The target is a bacterial DNA alkylation repair protein, or possibly one domain of it.

Target sequence: MQLEEVMQQLEKYGTEQNRKTFKNHGAKEPLFGVSFANLKLLKKKIKKNHDLANSLWETKNMDAMTLATMILDPKKLTSEQLNRWVQQVDYY

Starting minibinder sequence: MSEAERRRAYDKIELFGLKTALFEYAPYAKGEKGEELRRLLRRAERLINEFDENDPPPFEEIDRIFDRIEEIVEELQ

Predicted complex (target, then binder):
């Protein structure tokens, strides 16, 4: 799957209920409010795809960043990338 | 970056997605019917937050807990 298709699926899966819940716990815009069950469905379809994980992370969309952590390839993570991503997740 | 620092950083990134799932299910864990769900959420939270950084997080157990949570939530709907 390509980035544009994945983003369309994430938007389709999003709900206002989850947007409110996530924002009450510190999540920031942009986000669609995608359930964990639906993120796992996408994870199963995509499996591991480090280039797509990078693209998802760079959108800064909270659901896309979560999916990126589920499909990244640990063998391809550089120390610079790890450092940058860790700093971004520590905002919560 | 040391090997230990790299492993810790990677584990933090992977746990990030699991932490957000805790908030999704918290509203369902209310009332008498929410008791099992509340216990499962507390166990998942403990495993996510209290892992020994010298051991890998128990991701398989965490996944099984969330699978059960999703079953319970589906039954409530």

All structures and binding changes here are computed, not measured, and reflect how a prediction model rates each variant's interface.

## Proline at position 13

What does changing the binder's Ile13 to Pro do to affinity? It is predicted to lower it sharply. In the starting design, our first template, Ile13 sits in the first helix against the target's Thr69, Trp85 and Val86. With proline, the model cannot place the binder reliably. Proline lacks the backbone NH that a helix needs, so it probably distorts this one.

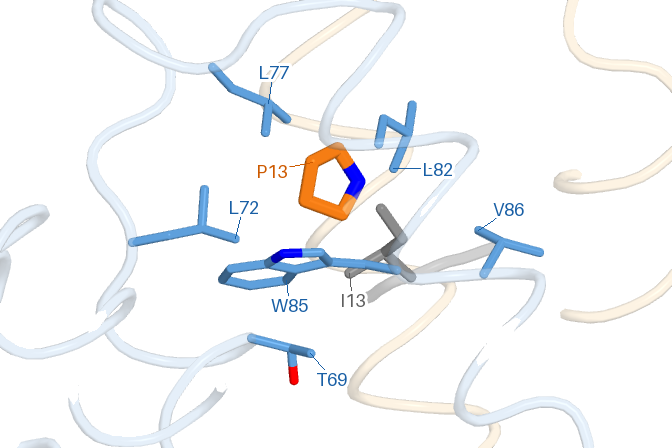
Ile13 to Pro near the target's Thr69, Trp85 and Val86, with the old side chain gray, the new one orange and target residues blue. In every panel, a dashed line is a polar contact in that particular model; the text goes by what most predictions agree on, which may be fewer bonds.

## Valine at position 13

Is Ile13 to Val a gain, a loss or neutral? A predicted loss. Valine reaches the same target residues, Thr69, Trp85 and Val86, but with one carbon fewer it may fill this largely hydrophobic patch less snugly.

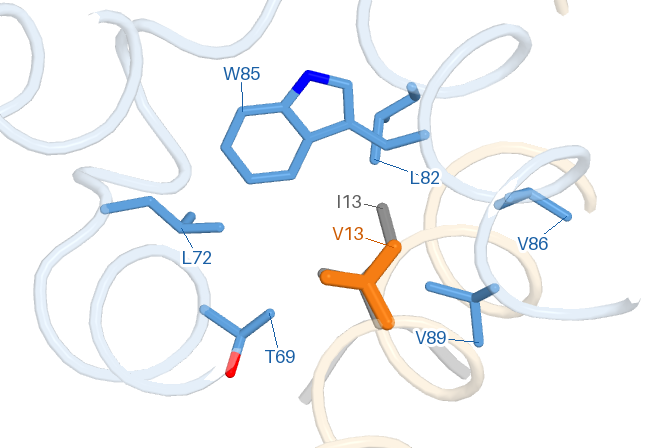
Ile13 to Val beside the target's Thr69, Trp85 and Val86.

## Positions 16 and 17

With Phe16 to Asn and Gly17 to His, does the binder hold on as well as before? No, its predicted hold is far weaker, with no dependable placement. Both positions are in the first helix. Phe16 normally rests against the target's Met62, Val89 and Tyr92, while Gly17 grazes Phe36, Thr66 and Thr69. Losing the aromatic ring, crowding the glycine's space, or both could be responsible.

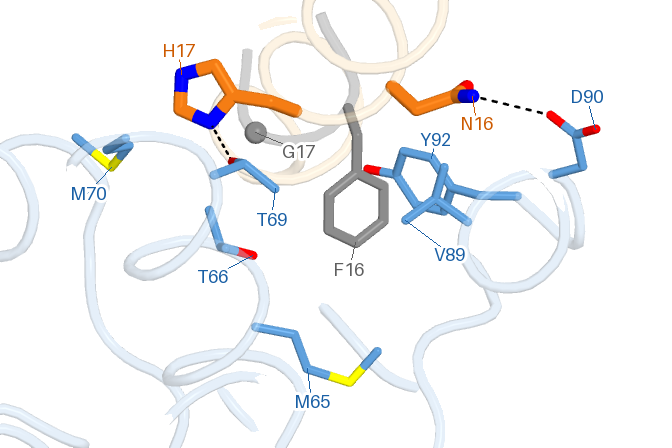
Phe16 to Asn and Gly17 to His near the target's Thr66, Thr69, Val89 and Tyr92.

## Asparagine at position 20

What should we expect from Thr20 to Asn? Probably stronger binding. Threonine, further along the first helix, only brushes the target's Thr66. Asparagine settles against it and forms a hydrogen bond, suggesting that its amide suits this polar spot. The binder's Phe16 also gains contact with the target's Met65. This design becomes the template.

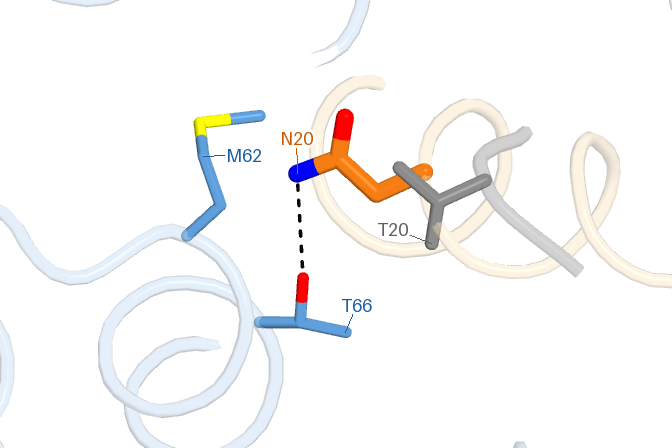
Thr20 to Asn with the target's Met62 and Thr66.

## Tryptophan at 16, asparagine at 17

What is the consequence of Phe16 to Trp with Gly17 to Asn? Reduced binding, the model predicts. Tryptophan keeps the target's Val89 and Tyr92 and meets Asp90, but gives up Trp57, Met62 and Met65, perhaps because the larger ring cannot sit where phenylalanine does. Asn17 gains a hydrogen bond to the target's Thr69, while Asn20 loses its grip on Thr66.

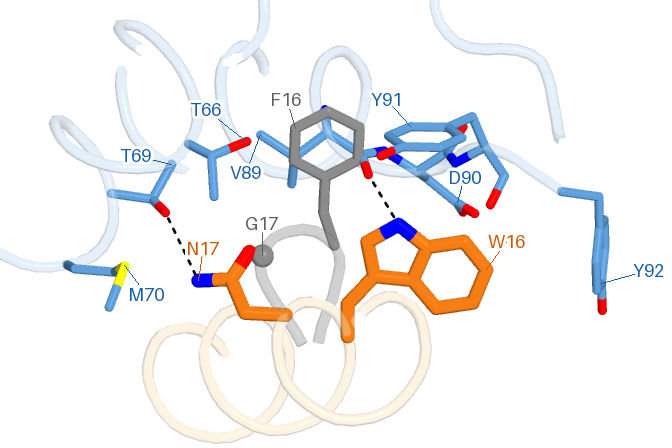
Phe16 to Trp and Gly17 to Asn near the target's Thr69, Val89, Asp90 and Tyr92.

## Positions 13 and 70

What do Ile13 to Leu and Glu70 to Asp do to affinity? Together they lower it in the prediction. Leucine, branched differently from isoleucine, retains the target's Trp85 and Val86 but loses Thr69. In the binder's third helix, the shorter aspartate drops Glu70's salt bridge to the target's Lys40. Either could matter.

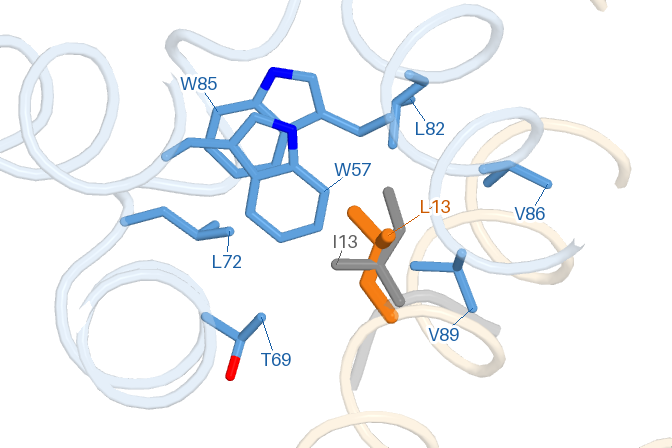
Ile13 to Leu among the target's Thr69, Trp85 and Val86.

## Positions 9 and 13

Do Ala9 to Leu and Ile13 to Arg amount to a gain, a loss or neither? A large predicted loss, with no convincing bound arrangement. Ala9 lies against the target's Leu82, one helical turn from Ile13. Leucine may be too bulky there, and arginine brings a charge to a greasy patch, but the effects cannot be separated.

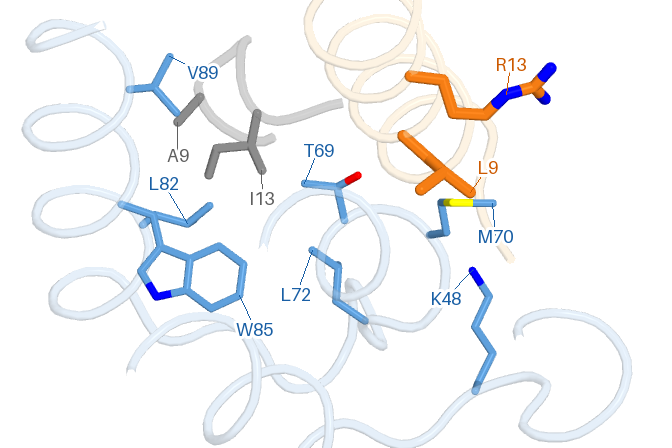
Ala9 to Leu and Ile13 to Arg, laid onto the earlier design's pose near the target's Thr69, Leu82 and Trp85.

## Positions 12 and 17

Does the binder hold on as well with Lys12 to Phe and Gly17 to Gln? No, the model has it holding less well. In the first helix, Phe12 trades a salt bridge with the target's Asp90 for contacts with Leu82, Trp85, Val86 and Val89. Gln17 hydrogen-bonds to the target's Thr69. The binder shifts, however, and its Tyr10 leaves the target's Leu72 and Leu77. The new contacts seem to come at the expense of the original fit.

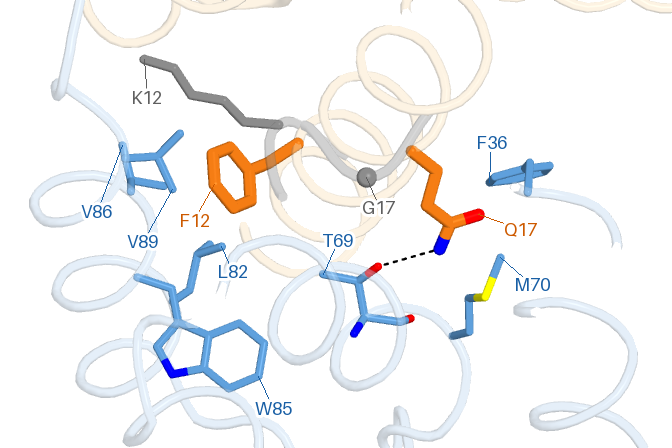
Lys12 to Phe and Gly17 to Gln near the target's Thr69, Leu82, Trp85, Val86 and Val89.

## Tyrosine at position 23

How would Phe23 to Tyr affect binding strength? Probably very little, according to the model. This residue, in the loop after the first helix, keeps contact with the target's His25 while losing Phe22 and Ala27. The added hydroxyl appears tolerated but offers no advantage, so the template keeps phenylalanine.

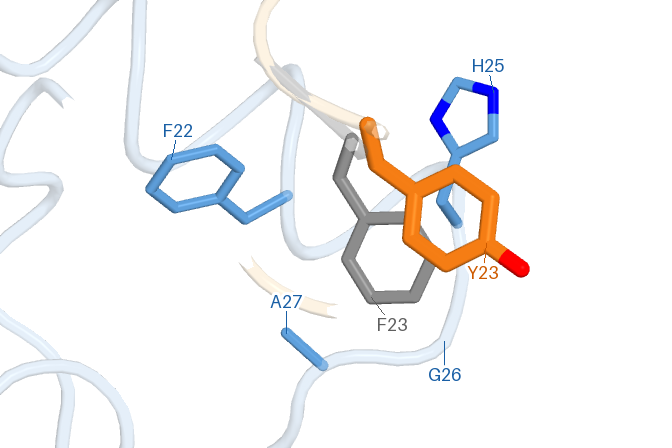
Phe23 to Tyr beside the target's Phe22, His25 and Ala27.

## Positions 1 and 16

What follows from Met1 to Gln with Phe16 to Ile? Reduced predicted binding. At the binder's tip, glutamine hydrogen-bonds to the target's Ser79 but loses Leu82. Ile16 touches the target's Val89 and Asp90, leaving Trp57, Met62, Met65 and Tyr92, and Lys12's salt bridge disappears. Isoleucine may lack the ring's reach, though it is not tested alone.

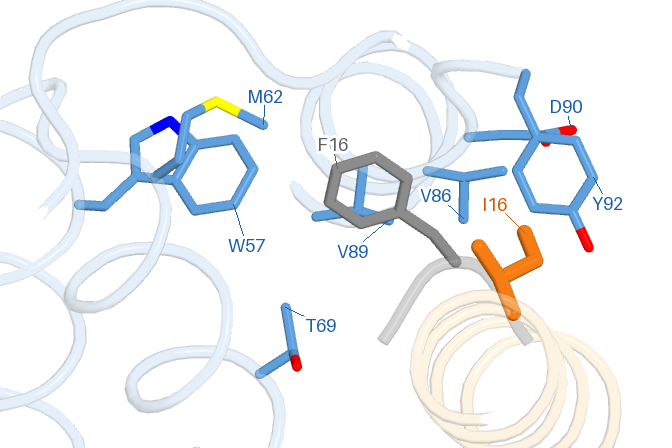
Phe16 to Ile near the target's Trp57, Met62, Val89, Asp90 and Tyr92.

## Glutamine at positions 1 and 20

What do Met1 to Gln and Asn20 to Gln do to affinity? They are predicted to lower it. Gln1 has no lasting contact in place of methionine's with the target's Ser79 and Leu82. Gln20 loses the hydrogen bond to the target's Thr66 and only skims that residue, Phe22 and Ala27. Its extra carbon may misplace the amide, although both changes could contribute.

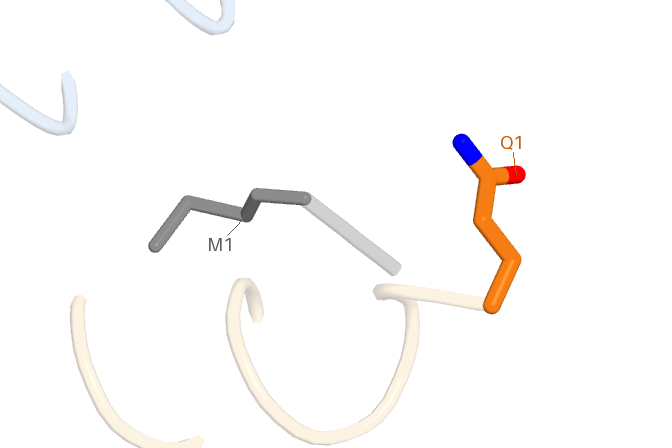
Met1 to Gln, with the old binder laid onto the new pose and no target residue close enough to draw.

## Positions 13 and 16

How should we label Ile13 to Leu with Phe16 to Ile: gain, loss or neutral? A large loss in predicted binding. The binder shifts, taking Leu13 from the target's Thr69 and Val86 toward Leu72, Leu77 and Leu82, while keeping Trp85. Ile16 reaches only the target's Val86 and Val89. Both side chains remain hydrophobic, so shape seems to matter as much as greasiness.

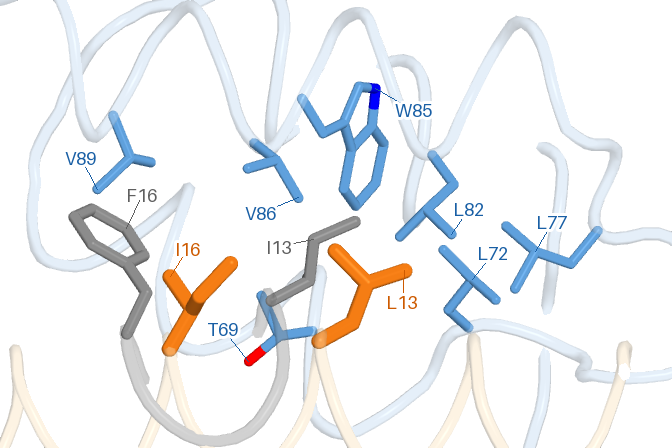
Ile13 to Leu and Phe16 to Ile near the target's Leu72, Leu77, Leu82, Trp85, Val86 and Val89.

## Valine at position 9

Does the Ala9 to Val variant hold on as well as the template? No, it is predicted to hold far less well. Valine keeps the target's Leu82 and adds Val86, while further along, the binder's Asn20 and Phe23 loosen from the target's Thr66 and Phe22. The contacts do not fully explain so large a drop. A branched side chain may prop the helix away from its best position.

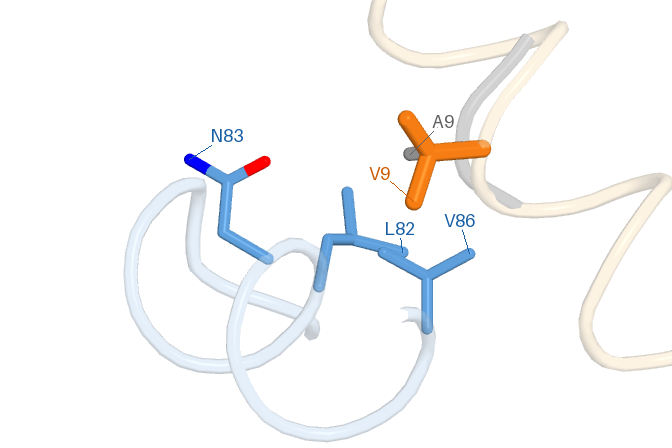
Ala9 to Val beside the target's Leu82, Asn83 and Val86.

## Leucine at position 6

What would Arg6 to Leu do to binding? Probably weaken it. Early in the first helix, arginine hydrogen-bonds to the target's Ser79 and the backbone of Leu77, while leaning on Leu82. Leucine still touches Ser79 and Leu82, but its side chain cannot make hydrogen bonds, which likely explains the loss.

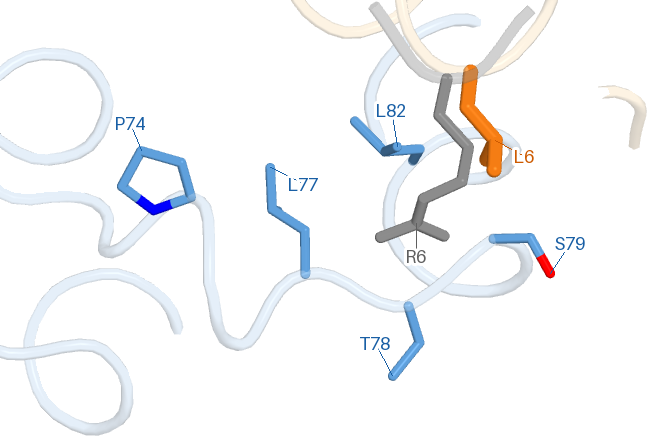
Arg6 to Leu near the target's Leu77, Ser79 and Leu82.

## Positions 24 and 66

What is the net effect of Glu24 to Asp and Phe66 to His? Enhanced binding is predicted. In the binder's loop, Asp24 preserves glutamate's contacts with the target's Phe22 and Ser35 and its hydrogen bond to the backbone of Phe36. In the third helix, His66 gives up contact with that same Phe36, which the binder's Leu22 now meets. The loop may seat better, but neither change can be credited alone. Both enter the template.

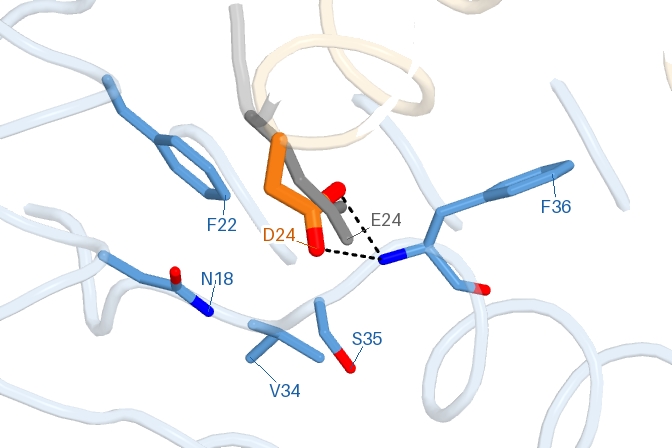
Glu24 to Asp with the target's Phe22, Ser35 and Phe36.

## Arginine at position 12

What does Lys12 to Arg do to affinity? It raises it, by the model's estimate. Both side chains form a salt bridge with the target's Asp90, so the contacts alone do not explain the gain. Arginine's broad, flat charged group may pair better with the carboxylate. Arg12 joins the template.

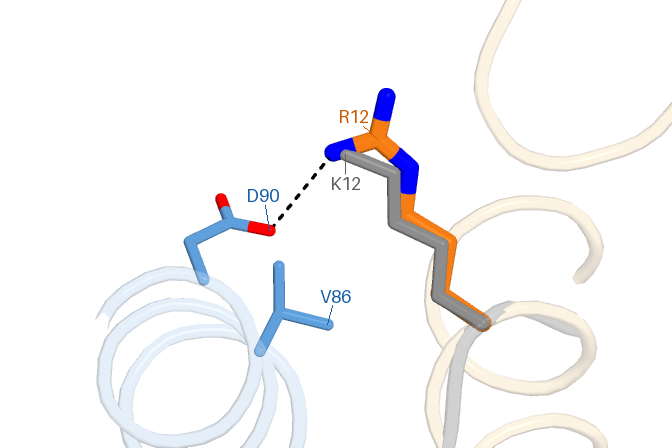
Lys12 to Arg with the target's Val86 and Asp90.

## Glycine at position 27

Is Pro27 to Gly a gain, a loss or neutral? A large predicted loss. This loop proline rests against the target's His25, whereas glycine makes only glancing contact with Thr21. The binder's Leu22 and Tyr28 also lose the target's Phe36 and Thr21, respectively, despite some new contacts nearby. Proline's rigidity probably helps keep the loop in shape.

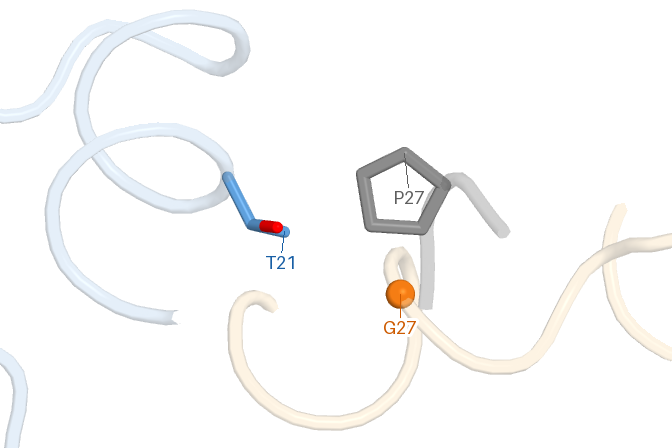
Pro27 to Gly near the target's Thr21, with the old binder laid onto the new pose.

## Serine at position 24

With Asp24 to Ser, does the binder hold on as well? No, the predicted hold is much weaker. Serine stays against the target's Phe22 but loses Ser35 and the hydrogen bond to Phe36's backbone. Glutamate and aspartate both make that bond, which suggests that this spot needs a carboxylate or at least more reach than serine has.

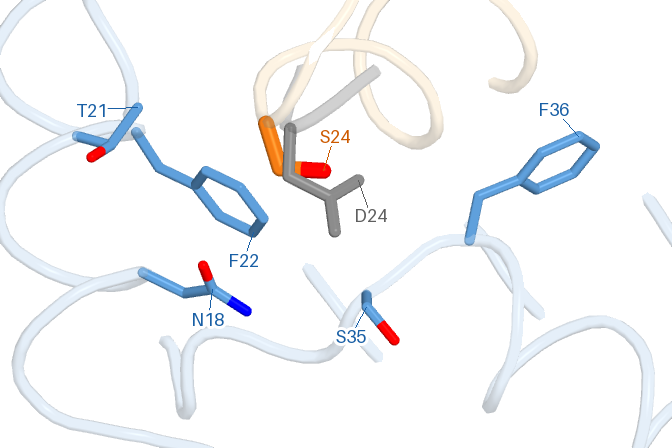
Asp24 to Ser near the target's Phe22, Ser35 and Phe36.

## What this target wants

The best design carries Lys12 to Arg, Thr20 to Asn, Glu24 to Asp and Phe66 to His. It is predicted to bind far better than the start, and the model is confident in its interface.

Final sequence: MSEAERRRAYDRIELFGLKNALFDYAPYAKGEKGEELRRLLRRAERLINEFDENDPPPFEEIDRIHDRIEEIVEELQ

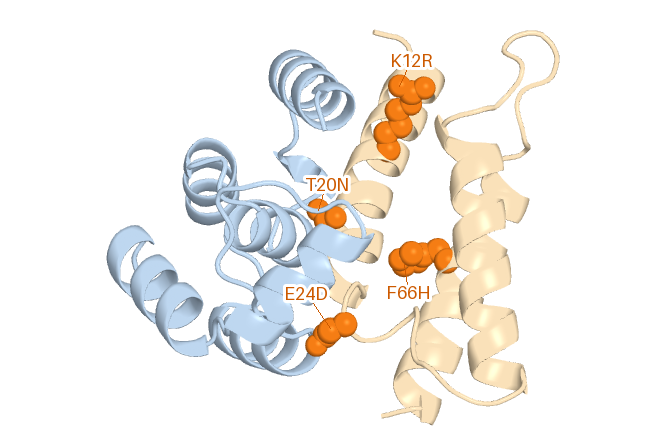
The final complex, with the target pale blue, the binder pale orange and the side chains that differ from the start as orange spheres.

The predictions favor a closely fitted hydrophobic face on the binder's first helix. That means a small Ala9 against the target's Leu82, Ile13 against Trp85 and Val86, and Phe16 spanning Trp57, Met65, Val89 and Tyr92. The case for Phe16, like that for Gly17, rests on combined changes.

Around that face, they favor Arg6 bonding to the target's Leu77 backbone and Ser79, Arg12 paired with Asp90, and Asn20 against Thr66, although that last hydrogen bond is absent from the final model. In the loop, they favor an acidic residue at 24 to engage the target's Phe36 backbone and a rigid Pro27 against His25, with either aromatic tried at 23 acceptable.

The predictions argue against extra bulk at 9, proline or a smaller side chain at 13, leucine at 6, serine at 24 and glycine at 27. They also give little reward for new contacts that displace the existing fit.